# Nanobody replacements against a Jatrophihabitans helix-turn-helix protein

The target is a helix-turn-helix protein from Jatrophihabitans: MQMRVRDLAALTAYVRLLGVSQRRLAGDAGVGHATVNHLLSGRRRHCSAETAAAIERALGCPSGLFFEPVDPVEARVLATRRVTR

The starting nanobody, numbered sequentially along its chain, is: EVQLVESGGGTVQPGGSLRLSCEVSGTGIRILALGWDRQAPGKQRELVATIIIGYGAMYADSVKGRFAISRDKDKNTVYLEMNNLKPEDTAVYYCDVVAFGRGSRPLVRSWGQGTQVTVSS

Predicted complex (target, then binder):
């Protein structure tokens, strides 16, 4: 399942407030430093659910605060599968 | 140590409004984020709205435009104004705080005991 950054400005503000380096955050989350760098810079907006969860655990924030599912598919699927009568 | 006291829950009809309050107290902590989660029967706990200190508010898509979160810095209280309530908003609502504790790393993450919101016809 793909996740996306809900609000990049909020995420970067929180990381600054926390005072953790990108390298330290990546180490704490067990993810690649490049992944953290690209997510925090906005060069990359999406990641796996596992990566998102690991980052949020390392940030100590509520689950889903910074990453949301990319799957509006059920809502869009239901809308595109409208039954015409 | 952080103590949270939620209030304001109740039963309303669809389209109704409620205002939740959470008083946050504790010593030796700096708050990073504070807000609200909810858990409906048979569902996972989910984010509703959170204030990130020094930045602003964030909302779940399902409540945007209907719910408003605010903070009274003087009383250390967070509020959730819930408008146009729907049956799917029925849940226990928890006040949720992330604070920077003593030492090198956050986090004291605390929940209140919750307040029931029921939206029924």
């Amino acid at each position: 399942m793909q996740m996306r950054v809900r609000d990049l400005a909020a995420l970067t503000a929180y990381v600054r407030l926390l005072g953790v380096s990108q390298r330290r955050l990546a180490g704490d989350a067990g993810v690649g430093h490049a992944t953290v760098n690209h997510l925090l810079s906005g060069r990359r907006r999406h990641c796996s659910a596992e990566t998102a969860a690991a980052i949020e655990r390392a940030l100590g924030c509520p689950s889903g605060l910074f990453f949301e599912p990319v799957d509006p598919v059920e809502a869009r699927v239901l809308a595109t599968r409208r039954v015409t009568r | 140590e952080v103590q949270l006291v939620e209030s304001g829950g109740g039963t309303v009809q669809p389209g109704g409004s409620l205002r939740l309050s959470c008083e946050v107290s504790g010593t030796g902590i700096r708050i990073l984020a504070l807000g609200w989660d909810r858990q409906a029967p048979g569902k996972q706990r989910e984010l509703v709205a959170t204030i990130i200190i020094g930045y602003g508010a964030m909302y779940a898509d399902s409540v945007k435009g209907r719910f408003a979160i605010s903070r009274d810095k003087d009383k250390n209280t967070v509020y959730l104004e819930m408008n146009n309530l729907k049956p799917e908003d029925t849940a226990v609502y928890y006040c949720d705080v992330v604070a920077f504790g003593r030492g090198s790393r956050p986090l004291v993450r605390s929940w209140g005991q919750g307040t029931q919101v029921t939206v029924s016809s």

All structures and binding outcomes here are computed predictions, with no experiment behind them.

## Step 1: L32->N

When L32->N is modeled, the complex is less stable than with the starting design, our first reference. In the binder's CDR1, L32 rests against Y14 and L17 of a target helix, whereas asparagine reaches only L17. A polar amide probably makes a poorer cover for these hydrophobic side chains, and leucine stays.

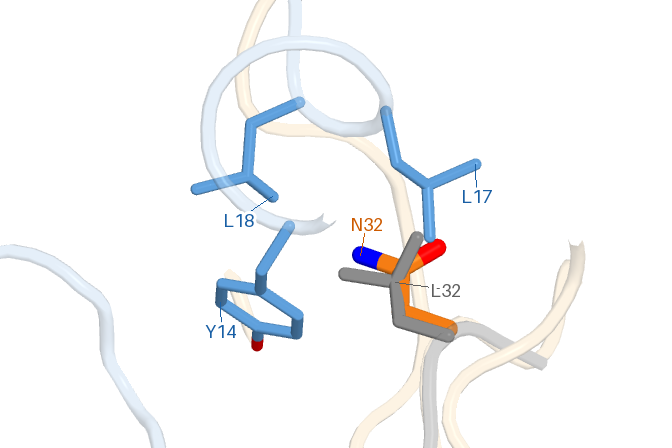
L32->N beside target Y14, L17 and L18, with the old side chain gray, the new one orange and the target's residues blue. Throughout, dashed lines are the polar contacts of just the one model drawn; the text follows the consensus of the predictions, so the two can differ.

## Step 2: Y55->F

The model suggests that Y55->F leaves affinity about where it was. This CDR2 tyrosine lies across the target's helical A9, A10 and A13 and hydrogen-bonds to target D7. Phenylalanine, lacking the hydroxyl, gives up the bond but still covers the alanines, so the bond appears dispensable. A tie does not displace the reference, and Y55 remains.

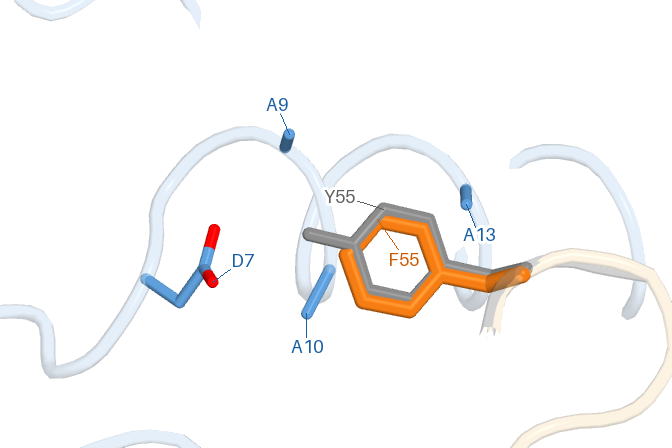
Y55->F with target D7, A9, A10 and A13.

## Step 3: D96->N

With D96->N, the binder is predicted to be a comparable hit to the reference. Either residue at this CDR3 position only grazes target P62, so the charge seems to matter little. Elsewhere, binder V98 and R109 leave P62, while R109 meets target G60 and binder L32 meets target L18. The replacement is not kept.

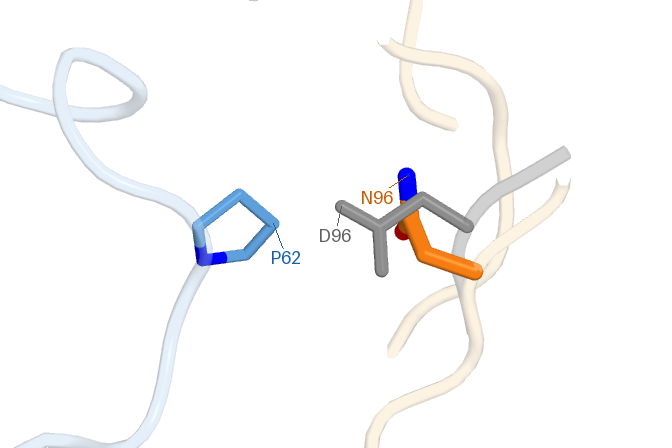
D96->N near target P62.

## Step 4: Y55->L

The Y55->L variant is expected to engage the target far less strongly than the reference does. The model cannot place it reliably, so there are no new contacts to read. Leucine is hydrophobic, but its branched shape probably cannot cover the target's alanines as a flat ring does. Tyrosine stays.

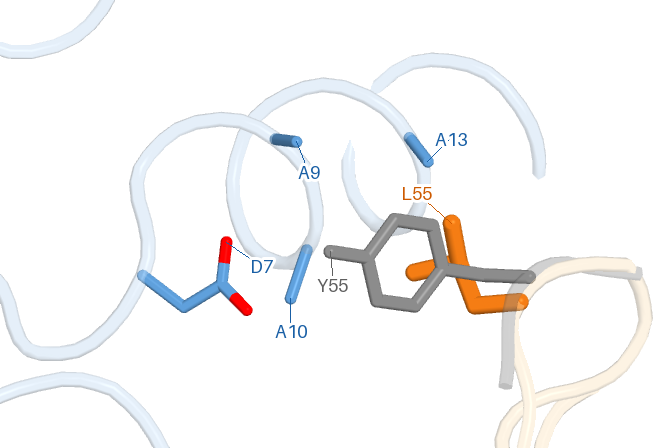
Y55->L with target D7, A9, A10 and A13.

## Step 5: M58->K

Carrying M58->K, the binder is severely impaired in predicted binding. M58, in CDR2, sits against target R6, A10 and L65, while the lysine variant has no dependable bound arrangement. A likely cause is that lysine brings a positive charge into a largely nonpolar site, next to an arginine. The replacement is dropped.

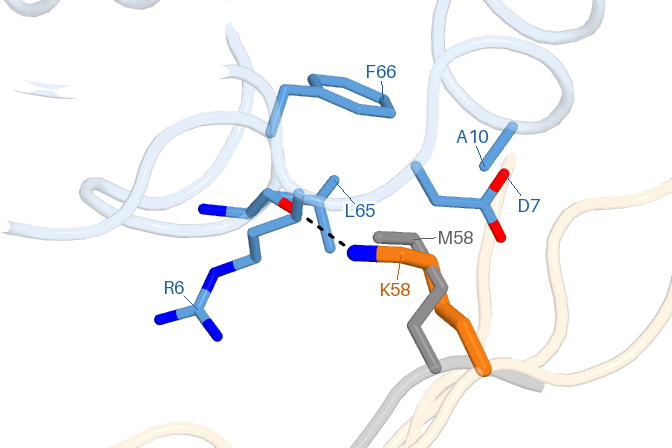
M58->K among target R6, D7, A10, L65 and F66.

## Step 6: R105->H

Following R105->H, computed binding is essentially unaltered. The CDR3 arginine forms a salt bridge with target D28 but also lies near the like charge of target R24. Histidine makes no lasting contact with the target. The attraction and repulsion may have offset each other, or both may be weak. The reference keeps R105.

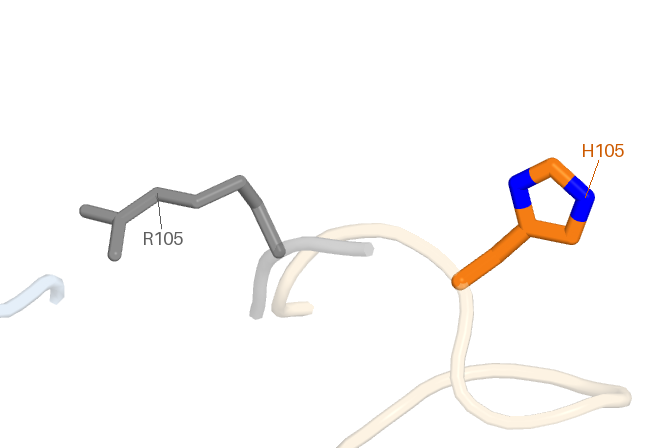
R105->H, with the old binder laid onto the new pose and no target residue close enough to draw.

## Step 7: V98->L

Modeling V98->L destabilizes the complex. In CDR3, V98 leans on P62 in a target loop, and with leucine the binder's placement becomes uncertain. Both side chains are hydrophobic, which points to fit: leucine is longer and branches farther from the backbone, so it may crowd the loop. Valine is retained.

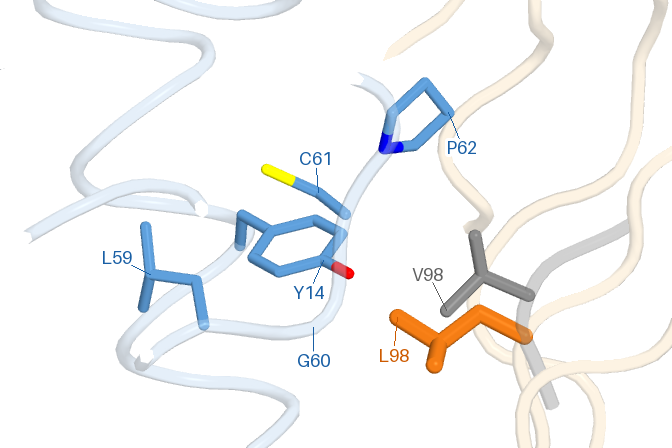
V98->L with target Y14, L59, G60, C61 and P62.

## Step 8: Y55->R

According to the model, Y55->R leaves affinity far lower than before. Arginine could in principle pair with target D7, as the tyrosine hydroxyl does, but no trustworthy complex emerges. A flexible, charged chain is presumably a poor substitute for a ring over the target's A9, A10 and A13. The reference is unchanged.

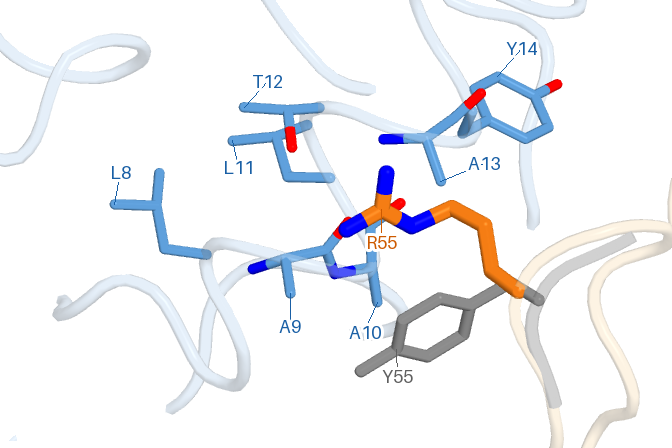
The Y55->R variant laid onto the earlier design's pose, beside target residues L8 through Y14.

## Step 9: L32->D

With L32->D, the binder is a weaker predicted hit than the reference. Aspartate holds neither of leucine's partners, target Y14 and L17, and the binder shifts. Its F100 now meets target Y14, G60 and C61, while its T50 leaves target L65 and its Y55 loses the bond to target D7. Together with the asparagine result, this suggests that position 32 needs a nonpolar side chain. L32 stays.

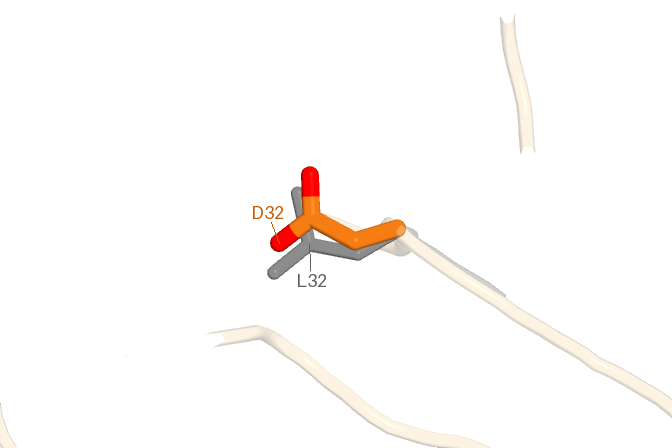
L32->D, with the old binder laid onto the new pose and no target residue near enough to show.

## Step 10: L107->K

In the model, the L107->K variant engages the target about as strongly as the reference does. This CDR3 leucine only brushes target L59 and G60. Lysine lies against both, reaches target L18 and hydrogen-bonds to the backbone of target A58. The added contacts bring no clear gain, perhaps because ordering a flexible, charged chain has its own cost. It is not carried forward.

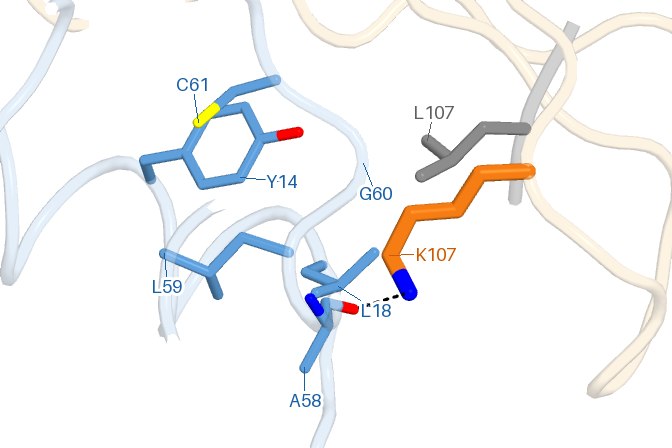
L107->K with target Y14, L18, A58, L59, G60 and C61.

## Step 11: I52->M

Once it carries I52->M, the binder is greatly impaired in modeled binding. I52, in CDR2, fits against target A10 and F66, but the model finds no convincing placement for the methionine variant. Since both residues are nonpolar, the site probably depends on isoleucine's compact, branched shape. I52 is kept.

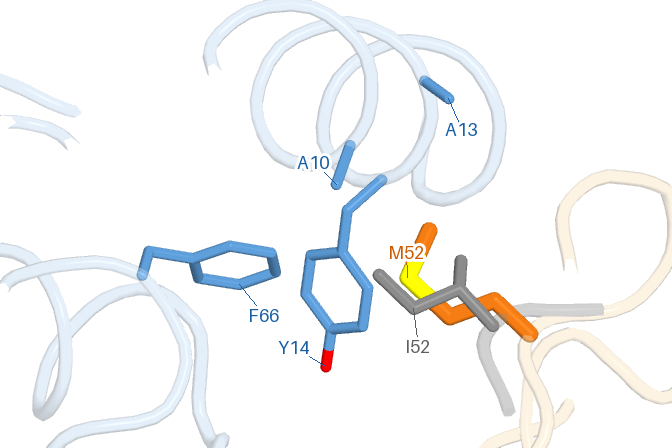
I52->M with target A10, A13, Y14 and F66.

## Step 12: Y55->S

After Y55->S, predicted binding is sharply reduced, and the bound arrangement is unresolved. Serine retains a hydroxyl, but is probably too short to reach target D7 or cover the neighboring alanines. Compare phenylalanine, which keeps the ring without the hydroxyl and is tolerated. The ring seems to be what counts, and Y55 stays.

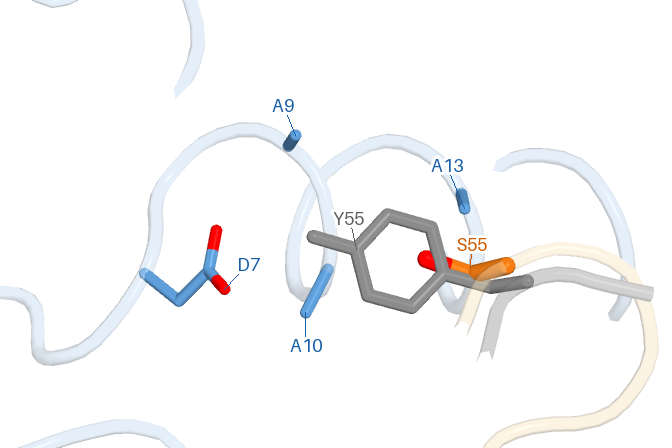
Y55->S with target D7, A9, A10 and A13.

## Step 13: M58->I

When M58->I is modeled, the complex is greatly stabilized. Isoleucine keeps methionine's contacts with target A10 and L65 and lies against target D7 in place of R6. Binder L32 also picks up target L18. These modest changes do not fully explain so large a gain, though a stiffer, branched side chain may fit more snugly while staying uncharged, unlike lysine. This design becomes the reference.

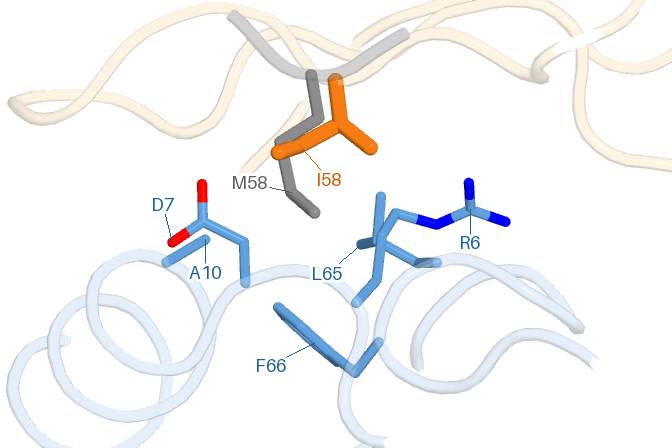
M58->I among target R6, D7, A10, L65 and F66.

## Step 14: A33->L

The model puts affinity with A33->L higher than that of the I58 reference. This CDR1 alanine scarcely reaches target Y14, whereas leucine nestles against Y14, C61 and L65. It plausibly fills a hydrophobic space between the target's helix and loop. Binder Y55 gains a hydrogen bond to the backbone of target A10, and binder L32 lets go of target L18. The reference now carries both L33 and I58.

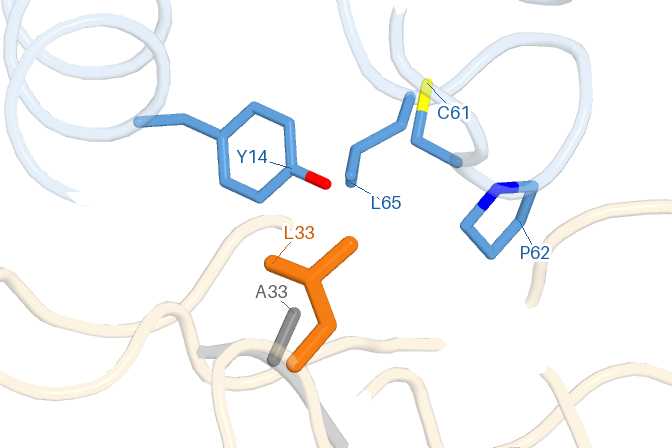
A33->L with target Y14, C61, P62 and L65.

## Step 15: Y55->E

With Y55->E, the binder is expected to be a weaker hit than the new reference. Glutamate touches only target A13, losing tyrosine's hold on D7, A9 and A10. Binder I58 trades target D7 for F66, while binder L32 and I52 lose target L17 and Y14, respectively. The missing ring is the likely cause, possibly compounded by a negative charge near D7. Tyrosine remains.

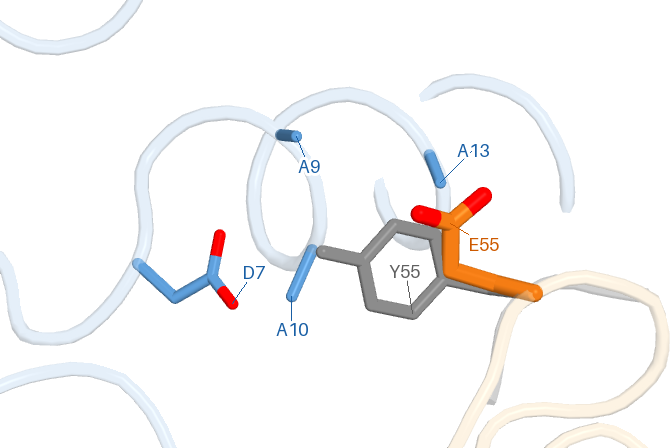
Y55->E with target D7, A9, A10 and A13.

## Step 16: Y55->F

The Y55->F variant, now made alongside L33 and I58, is predicted to engage the target about as strongly as the reference does. The hydrogen bonds to target D7 and the A10 backbone disappear, yet the ring still covers target A9, A10 and A13. Seeing the same result in a different background strengthens the case that the ring does the work. The reference keeps Y55.

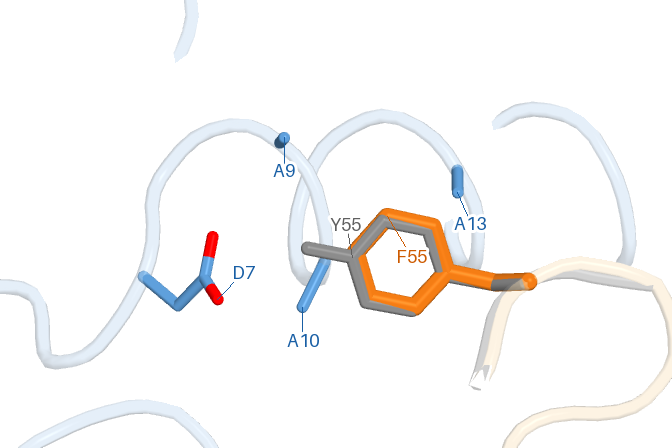
Y55->F with target D7, A9, A10 and A13.

## Step 17: L33->F

Carrying L33->F, the binder falls far below the reference in computed binding. Phenylalanine keeps target L65 and touches P62, but loses leucine's contacts with target Y14 and C61. Binder I52 also leaves Y14, and binder Y55 loses its bond to the target backbone, although framework L47 gains target R6. A space that alanine underfills and leucine suits is apparently too tight for a rigid ring. L33 stays.

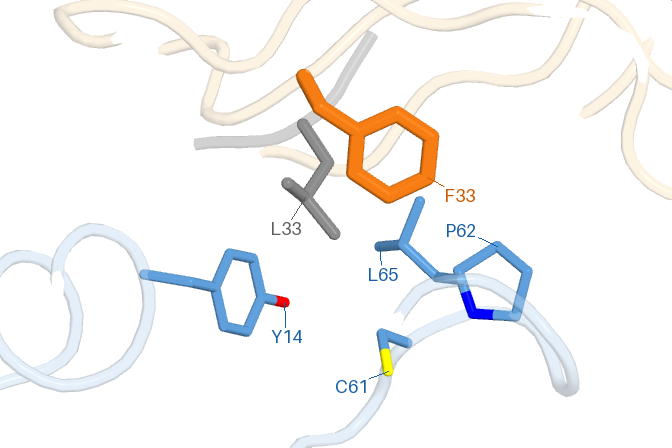
L33->F with target Y14, C61, P62 and L65.

## Step 18: L34->V

Following L34->V, predicted binding is about the same. Although this CDR1 position is next to L33, neither leucine nor valine makes steady contact with the target. A conservative change away from the contact surface would be expected to matter little, and it is not adopted.

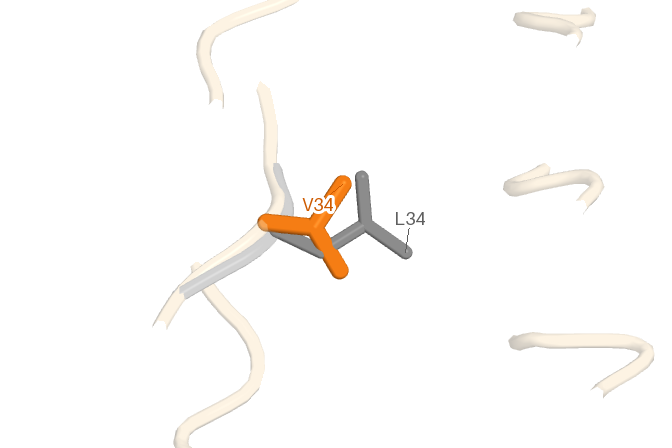
L34->V, with no target residue close enough to draw.

## The final design

The best design combines A33->L and M58->I. It is predicted to bind far better than the starting nanobody, and its interface is modeled with confidence.

Its sequence is: EVQLVESGGGTVQPGGSLRLSCEVSGTGIRILLLGWDRQAPGKQRELVATIIIGYGAIYADSVKGRFAISRDKDKNTVYLEMNNLKPEDTAVYYCDVVAFGRGSRPLVRSWGQGTQVTVSS

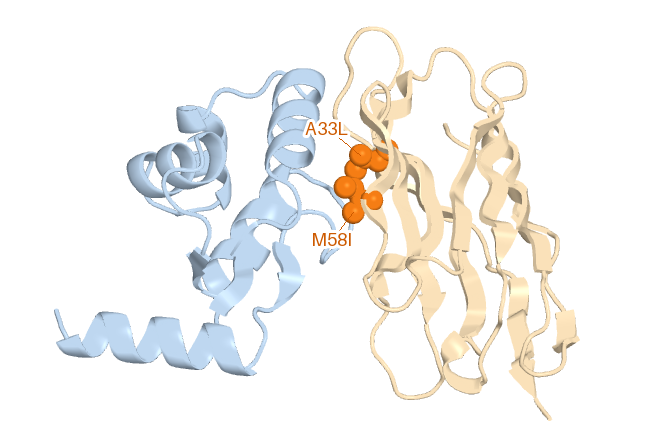
The whole final complex, with the target pale blue, the binder pale orange and the side chains that differ from the start as orange spheres.

## What this target wants from a binder

The predictions favor closely fitted nonpolar side chains over the target's helical face, from A9 to L18, and its neighboring loop, from C61 to F66. Binder positions 32, 33, 52, 55 and 58 carry this interface. Leucine at 32 covers target Y14 and L17, and leucine at 33 fits among target Y14, C61 and L65. Isoleucine suits both 52, against target A10, Y14 and F66, and 58, against target D7, A10 and L65. Position 55 calls for an aromatic ring over the target's alanines, with tyrosine and phenylalanine serving about equally.

Around this core, binder L47 and T50 meet target L65, F100 and L107 meet target L18, and R109 meets target P62. Target R6 forms a hydrogen bond with the backbone of binder Y59 and a salt bridge with binder D61, which also lies near the like charge of target E68. Of these supporting positions only 107 is tested, and it tolerates lysine, much as 34, 96 and 105 tolerate their replacements.

The predictions argue against polar or charged residues at 32, lysine at 58 and nonaromatic residues at 55. They also disfavor hydrophobic residues that appear to have the wrong size or shape: phenylalanine at 33, methionine at 52 and leucine in place of valine at 98. On this surface, they favor a snug nonpolar fit more than any hydrogen bond or salt bridge tested.